# Designing a nanobody against RatA

A leucine on one strand of the ribosome association toxin RatA offers a greasy handhold, and the starting nanobody gathers aromatic, aliphatic and polar side chains around it.

Target sequence: MPQISRSALVPFSAQQMFELVNDVESYPAFLPGCSGTKIIERSDAHMMASVDVSKAGIRKTFVTRNQLVDFNAIEMQLVDGPFQKLVGGWKFIELDATACKIELNLDFEFTNGLVDAAFGKVFRDLTGNMVSAFTKRAKEIYEF

Starting nanobody: EVQLVESGGGLVQAGGSLRLSCVASGIKLNRGFDAWYRQPPGNERDWVATIYDGLQDYADSVKGRFTVSRDNAKNTLYLQMNSLEPEDTATYYCWDQHHRIWGQGTLVTVSS

Predicted starting complex, target first:
């Protein structure tokens, strides 16, 4: 069972939402708690990126490898970070040409002795609010 | 002429209920993507609820209290609002995605 499971119906196409979520370099501009990102590798089929989490005195970085299934899914796996595991990702389910359902499901465990309760709270807040943050961002950058 | 007309707003005490209606003319709502938004005084227009076919979605602030529904025979979108709070005070608008049109709004005022 994933620790984070969120969904939304949005008035944007699956492609629009996929492209927004895959634009990892934009995250610091609108995701509270994300202070930086870096693309390590990129191809048509995958992306490896680092994400800096910084909030309330907590500063940690993790790296994921994302399998890209255009324009339906982004499947995430942990490469490096303060986690025992981090798996899951996004689904973008087309409803019609101008609407989709987006889903985020993440399953994660933190490394003992390397992560305190404050990082766990910050990470849960960040990921628990991602669907709302991307929905709001989509309304700012796409015409609806 | 194509238009959406909201009604059912008014003054209600906290804890009360209201049912808003949005009647469409010149178009059919069908199973399309329709939504309710609200604009609190002096603030931006916020999303409240969406219906698409038989699927519904709600803003966190209204989950469990508000229900969106649609009656295709009456060409009407509804918002049932229960357990109203002063924070729900706003002008409520319906929106139809297919035709990209807004209603003119109906004012809901919730007093303590």
């Amino acid at each position: 069972m994933p620790q984070i499971s969120r969904s939304a119906l949005v008035p944007f196409s699956a492609q629009q939402m996929f492209e927004l979520v895959n634009d990892v370099e934009s995250y610091p501009a609108f995701l509270p708690g994300c202070s930086g990102t870096k693309i390590i590798e990129r191809s048509d089929a995958h992306m490896m990126a680092s994400v800096d989490v910084s909030k309330a005195g907590i500063r940690k970085t993790f790296v994921t490898r994302n399998q890209l299934v255009d324009f339906n899914a982004i499947e995430m796996q942990l490469v490096d970070g303060p986690f025992q595991k981090l798996v899951g990702g996004w689904k973008f389910i087309e409803l019609d040409a101008t609407a989709c359902k987006i889903e985020l499901n993440l399953d994660f465990e933190f490394t003992n002795g390397l992560v305190d309760a404050a990082f766990g709270k910050v990470f849960r807040d960040l990921t628990g609010n991602m669907v709302s943050a991307f929905t709001k961002r989509a309304k700012e950058i796409y015409e609806f | 002429e194509v238009q959406l007309v909201e009604s059912g707003g008014g003054l209600v005490q906290a804890g009360g209920s209201l049912r808003l209606s949005c009647v469409a003319s010149g178009i059919k709502l069908n199973r399309g993507f329709d939504a309710w938004y609200r604009q609190p005084p002096g603030n931006e227009r916020d999303w409240v609820a969406t219906i698409y076919d038989g699927l519904q979605d709600y803003a966190d602030s209204v989950k469990g209290r508000f229900t969106v529904s649609r009656d295709n025979a009456k060409n009407t979108l509804y918002l049932q609002m229960n357990s109203l709070e002063p924070e729900d005070t706003a002008t409520y608008y319906c929106w139809d995605q297919h035709h990209r049109i807004w209603g003119q709004g109906t004012l809901v005022t919730v007093s303590s």

Residues are numbered sequentially along each chain, not by an antibody scheme. All structures and binding outcomes here come from computation, and none has been measured.

That leucine is RatA's Leu9, met by the binder's Phe33 in CDR1 and Thr50, Leu55 and Asp57 in CDR2. The binder's Tyr52, also in CDR2, reaches target Leu95 and Asp96. In CDR3, Trp95 lies against target Pro11 and Phe144, while Gln97 meets target Pro11 and Thr98. Each variant is built on the current lead, the best design so far, and compared with it.

1. Is T50R better, worse or the same as the starting design for binding RatA? Far worse, by prediction. The binder's small Thr50 rests against target Leu9, and with arginine there the nanobody has no reliable placement. A long, charged side chain probably fits poorly beside this hydrophobic residue.

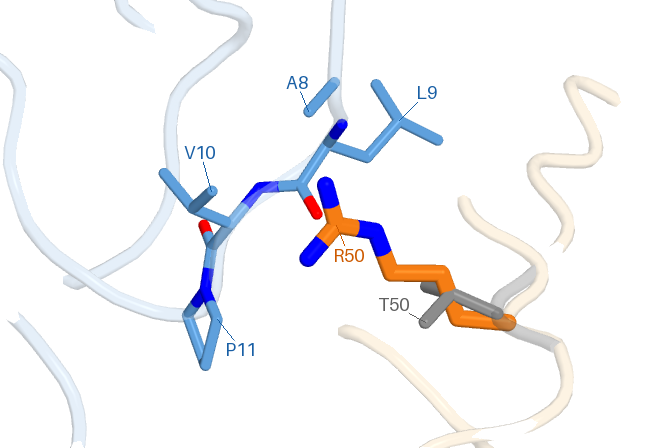
T50R overlaid on the earlier pose, with the old side chain gray, the new one orange, and target Ala8, Leu9, Val10 and Pro11 blue. Only one of the repeated predictions is pictured each time, with dashes for its possible hydrogen bonds; some don't hold up in repeat predictions, and the text doesn't count them.

2. What does Q97I/R100Y do to complex formation? It is predicted to be strongly disfavoured. In CDR3, Gln97 hydrogen-bonds to the backbone and side chain of target Thr98, while Arg100 grazes target Glu143 and Phe144. The variant gives no convincing complex. Isoleucine's side chain cannot make those bonds and tyrosine lacks arginine's charge, so either could be responsible.

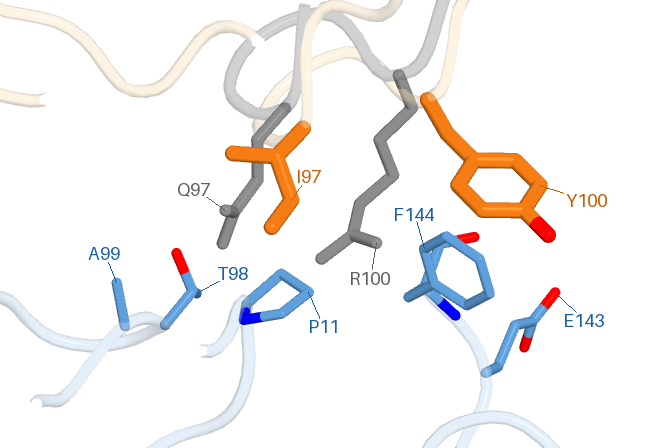
Q97I/R100Y overlaid on the earlier pose, near target Pro11, Thr98, Glu143 and Phe144.

3. Any binding benefit from Y52N/Q97Y? None: it is a large predicted liability, and the binding mode becomes uncertain. Asparagine offers less surface than binder Tyr52 lays against target Leu95 and Asp96. A bulky tyrosine may also be unable to reproduce binder Gln97's hydrogen bonds to target Thr98.

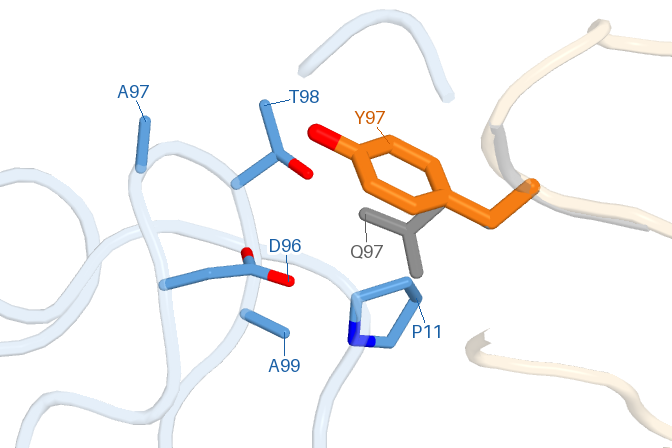
Q97Y overlaid on the earlier pose, beside target Pro11, Asp96, Thr98 and Ala99.

4. Is F33H/Y52N worse at binding than the current lead? Yes, it is predicted to be much worse, with no trustworthy docking. Binder Phe33 sits among target Leu9, Val10, Pro11 and Ala99, a nonpolar patch that may suit histidine poorly. The binder also loses its ring against target Leu95, so the blame cannot be divided.

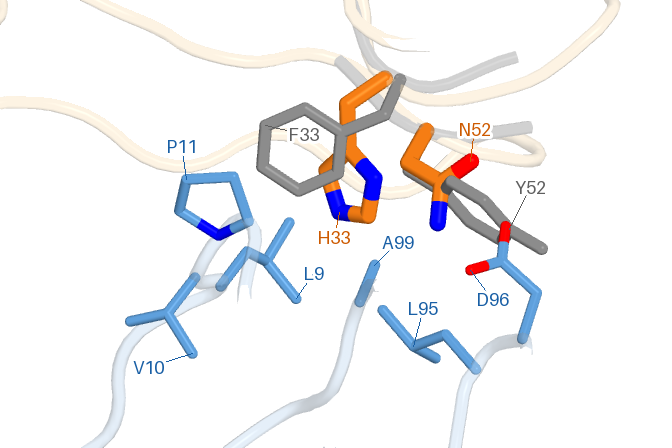
F33H/Y52N overlaid on the earlier pose, with target Leu9, Pro11, Leu95 and Asp96.

5. Is binding worse or better with Q97N? Better, as modelled, and this variant becomes the current lead. Binder Asn97 keeps glutamine's contact with target Pro11 and its hydrogen bonds to the backbone and side chain of target Thr98. The contacts alone don't explain the gain. Perhaps the same amide on a shorter stalk gives up less freedom when it binds.

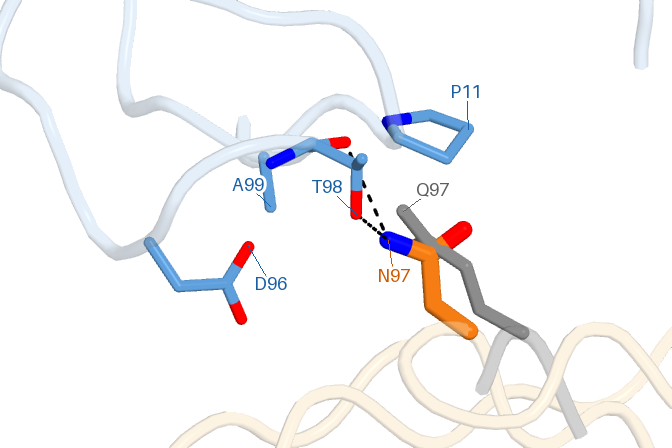
Q97N beside target Pro11, Asp96, Thr98 and Ala99.

6. Is R31G/Y52F better, worse or the same as the current lead? Predicted binding is better, and both mutations carry forward. Binder position 31, in CDR1, has no lasting target contact before or after. Binder Phe52 still leans on target Leu95 but loses tyrosine's hydrogen bond to that residue's backbone. The bond therefore seems dispensable, although either mutation could supply the gain.

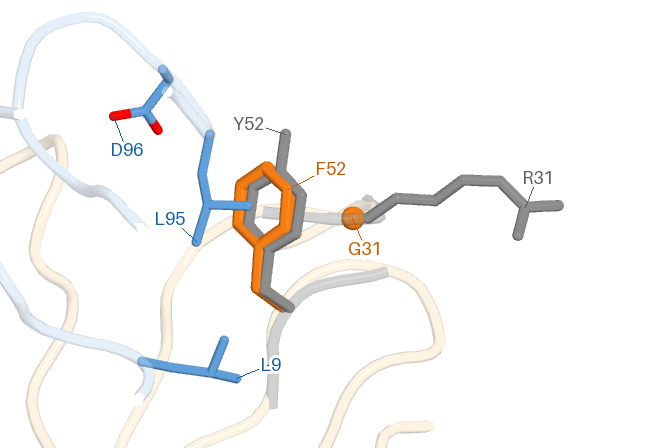
R31G/Y52F with target Leu9, Leu95 and Asp96.

7. How does F33L/W95T affect complex formation? It is computed to be heavily disfavoured, leaving no dependable arrangement. In the current lead, binder Phe33 touches target Leu9, Val10, Pro11, Leu95 and Ala99, and binder Trp95 meets target Phe144. Shrinking both aromatic residues together plausibly removes too much hydrophobic surface.

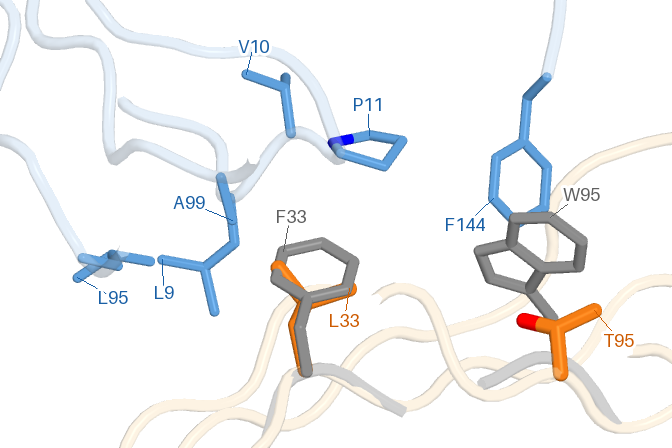
F33L/W95T with target Leu9, Pro11, Leu95, Ala99 and Phe144.

8. Does R100D bring any binding benefit? No, it is a severe liability in the prediction, and the nanobody cannot be placed with confidence. Binder Arg100 only brushes target Thr98 and Glu143, but charges act at a distance. Aspartate may turn an attraction to Glu143 into repulsion, so a light contact is not necessarily free to change.

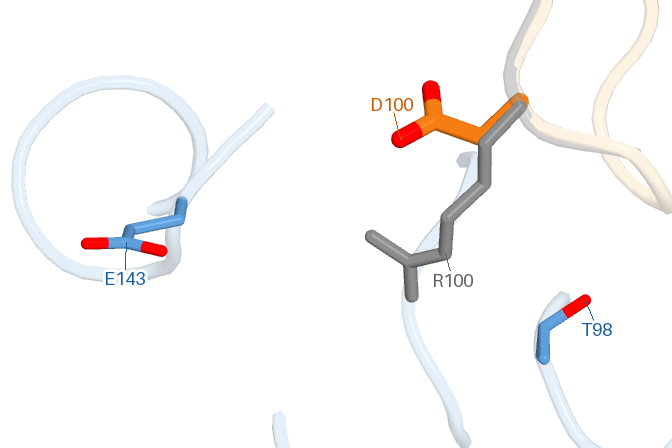
R100D overlaid on the earlier pose, near target Thr98 and Glu143.

9. Is L55W/Q56A worse at binding than the current lead? Yes, far worse in the model. In CDR2, Trp55 keeps leucine's contact with target Leu9 and also reaches target Lys101, while Ala56 loses glutamine's faint touch on Leu9. These changes don't readily explain so large a drop, though the big indole may be awkward to accommodate.

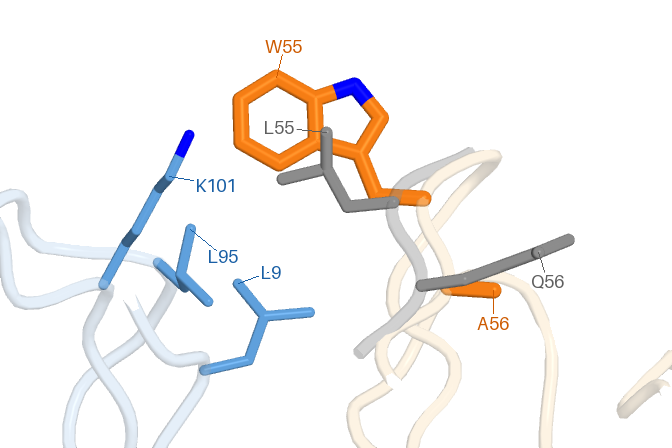
L55W/Q56A with target Leu9, Leu95 and Lys101.

10. Does binding get worse or better with F52H/W95M? It is expected to get worse. The partners stay the same: binder His52 meets target Leu95, and binder Met95 meets target Phe144. The quality of those contacts may be what suffers, since histidine is more polar than phenylalanine and methionine lacks tryptophan's broad, flat face.

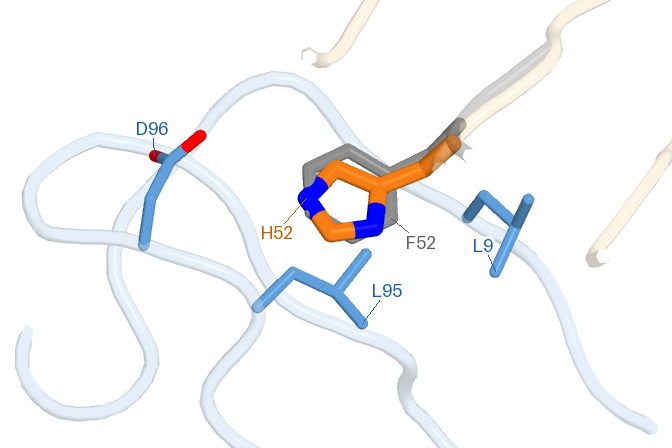
F52H beside target Leu9, Leu95 and Asp96.

11. Does N97Y/R100P bind better, worse or the same as the current lead? Much worse, the prediction says, with no settled binding mode. Tyrosine removes the binder amide that hydrogen-bonds to target Thr98. Proline removes the positive charge near target Glu143 and may also distort CDR3.

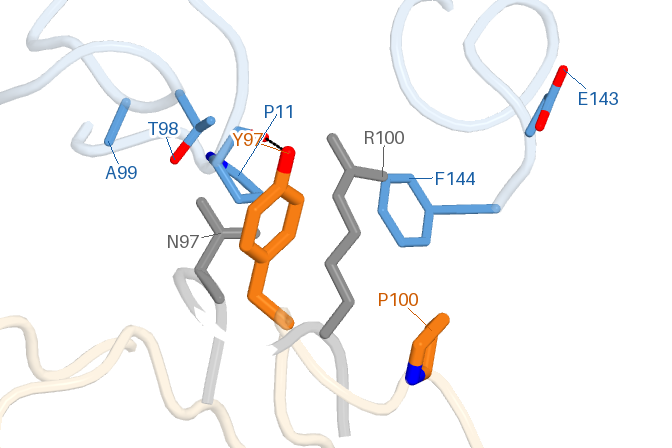
N97Y/R100P with target Pro11, Thr98, Glu143 and Phe144.

12. What happens to complex formation with T50R/R100E? It is predicted to be sharply disfavoured, and no credible complex emerges. The arginine replacing binder Thr50 beside target Leu9 is already costly alone in variant 1. Glutamate at binder position 100 echoes variant 8, probably setting a negative charge near target Glu143.

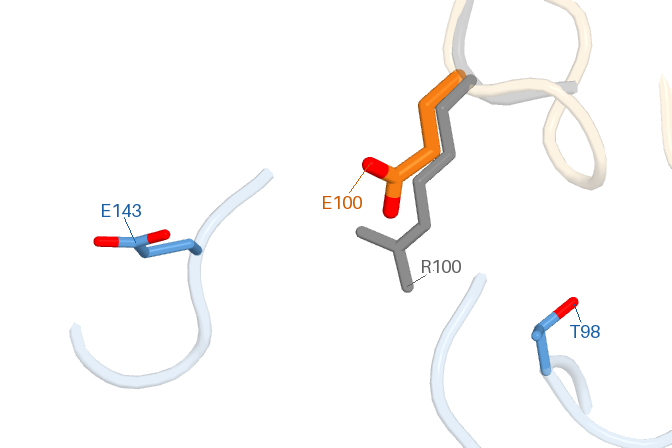
R100E overlaid on the earlier pose, near target Thr98 and Glu143.

13. Any gain in binding from F33Y/F52E? None: the pair is a major computed liability and leaves the nanobody's position unresolved. Tyrosine adds a hydroxyl to the binder ring facing the nonpolar patch around target Val10. Glutamate replaces the ring against target Leu95 with an acid, close to target Asp96. Either mismatch could matter.

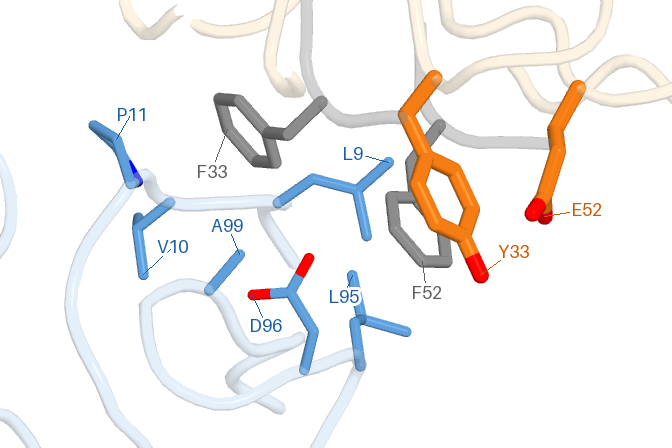
F33Y/F52E with target Leu9, Val10, Pro11, Leu95 and Asp96.

14. Is F33V/Q56N a worse binder than the current lead? Yes, by a wide predicted margin, and its placement is unreliable. Valine is probably too short to span the patch that binder Phe33 covers, from target Leu9 to Ala99. Binder Gln56 only skims target Leu9, but its replacement cannot be ruled out as a cause.

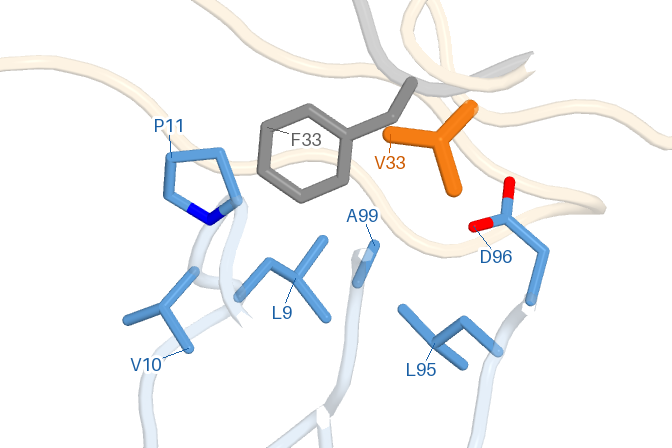
F33V among target Leu9, Val10, Pro11, Leu95 and Ala99.

15. Is binding worse or better with Q56F/N97D? Worse, as computed. Binder Phe56 grazes target Leu9 just as glutamine does. Binder Asp97 still touches target Pro11 and bonds to the side chain of target Thr98, but it loses the backbone hydrogen bond and brings a like charge close to target Asp96. That makes N97D the likelier culprit, though it is not tested alone.

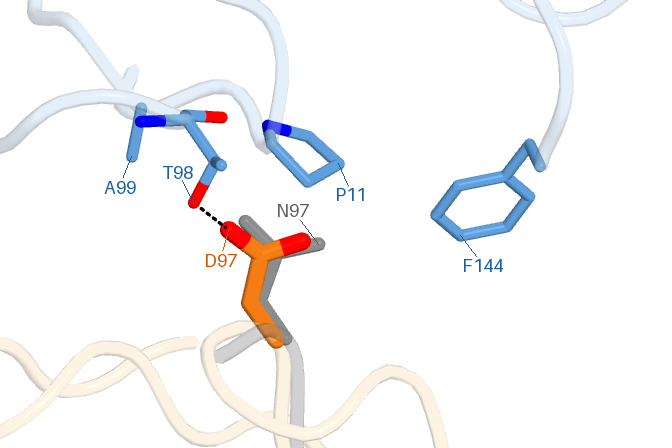
N97D beside target Pro11, Thr98, Ala99 and Phe144.

16. Is D34T/H98K better, worse or the same for binding? It is predicted to be better, and both mutations join the current lead. Binder position 34, in CDR1, makes no persistent target contact either way. In CDR3, Lys98 gains a light touch on target Thr98 that histidine lacks. So small a change explains little, but both mutations make the binder more positive, which may suit a site bearing target Asp96 and Glu143.

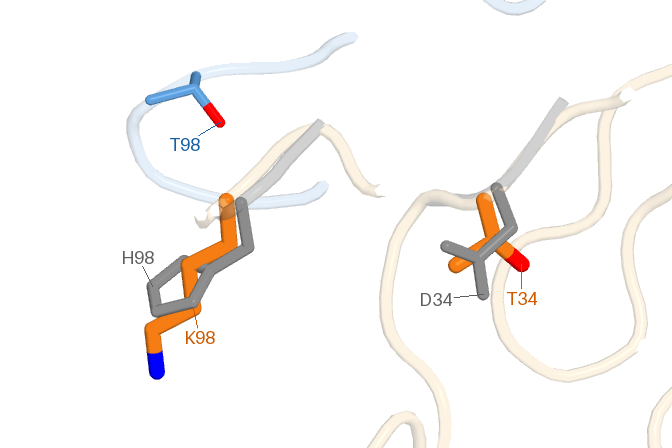
D34T/H98K with target Thr98.

17. What does F33L do to complex formation? It is predicted to leave it about unchanged, and the current lead keeps Phe33. Binder Leu33 holds on to target Pro11 and Ala99 while letting go of Leu9, Val10 and Leu95. A ring thus seems optional here. That points to W95T, or the combination, as the trouble in variant 7, although the background has since changed.

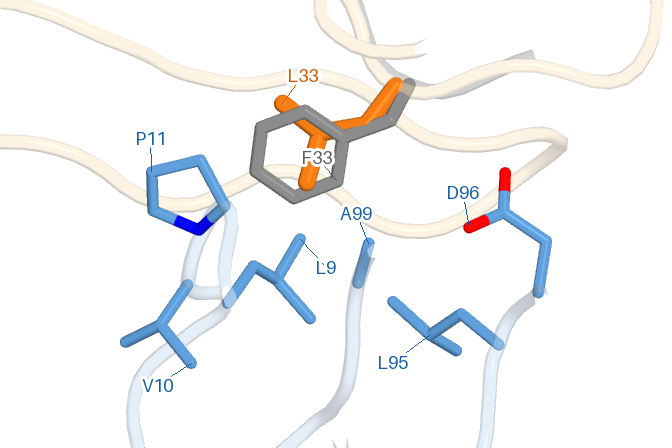
F33L among target Leu9, Val10, Pro11, Leu95 and Ala99.

The best design overall is variant 16, carrying R31G/D34T/Y52F/Q97N/H98K. It is predicted to bind far better than the start, and its interface is modelled with confidence.

Final nanobody: EVQLVESGGGLVQAGGSLRLSCVASGIKLNGGFTAWYRQPPGNERDWVATIFDGLQDYADSVKGRFTVSRDNAKNTLYLQMNSLEPEDTATYYCWDNKHRIWGQGTLVTVSS

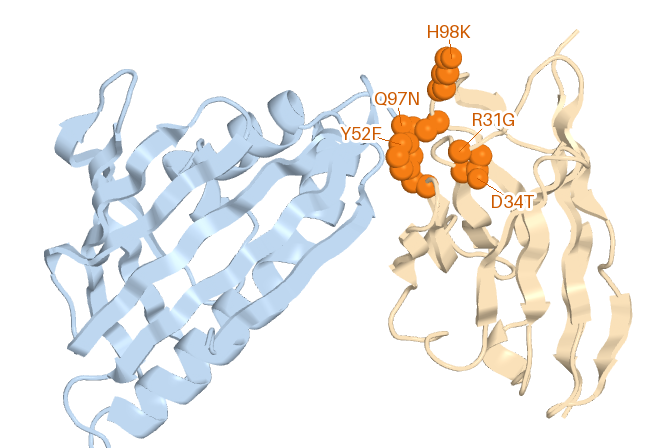
The whole final complex, with RatA pale blue, the nanobody pale orange, and side chains that differ from the start as orange spheres.

So what does RatA want from a binder? The predictions favour a largely nonpolar cover for its Leu9, Pro11 and Leu95. Binder position 33 takes phenylalanine or leucine, and phenylalanine serves well at 52. The binder's compact Thr50 and Leu55 flank target Leu9, while its Asp57, never varied, hydrogen-bonds to that leucine's backbone. Target Phe144 gets aromatic company from binder Trp95 and the framework residues Tyr37 and Trp102.

At the polar contacts, the predictions favour a short, neutral amide at binder position 97 to pair with target Thr98. They also favour keeping binder Arg100, which in the final model hydrogen-bonds to the backbone of target Glu143.

The clearest things to avoid in the binder are arginine at 50 and aspartate at 100, each predicted to be very costly alone. Paired mutations argue more tentatively against polar or small residues at 33, polar ones at 52, tryptophan at 55, smaller replacements for Trp95, and hydrophobic, bulky or acidic residues at 97.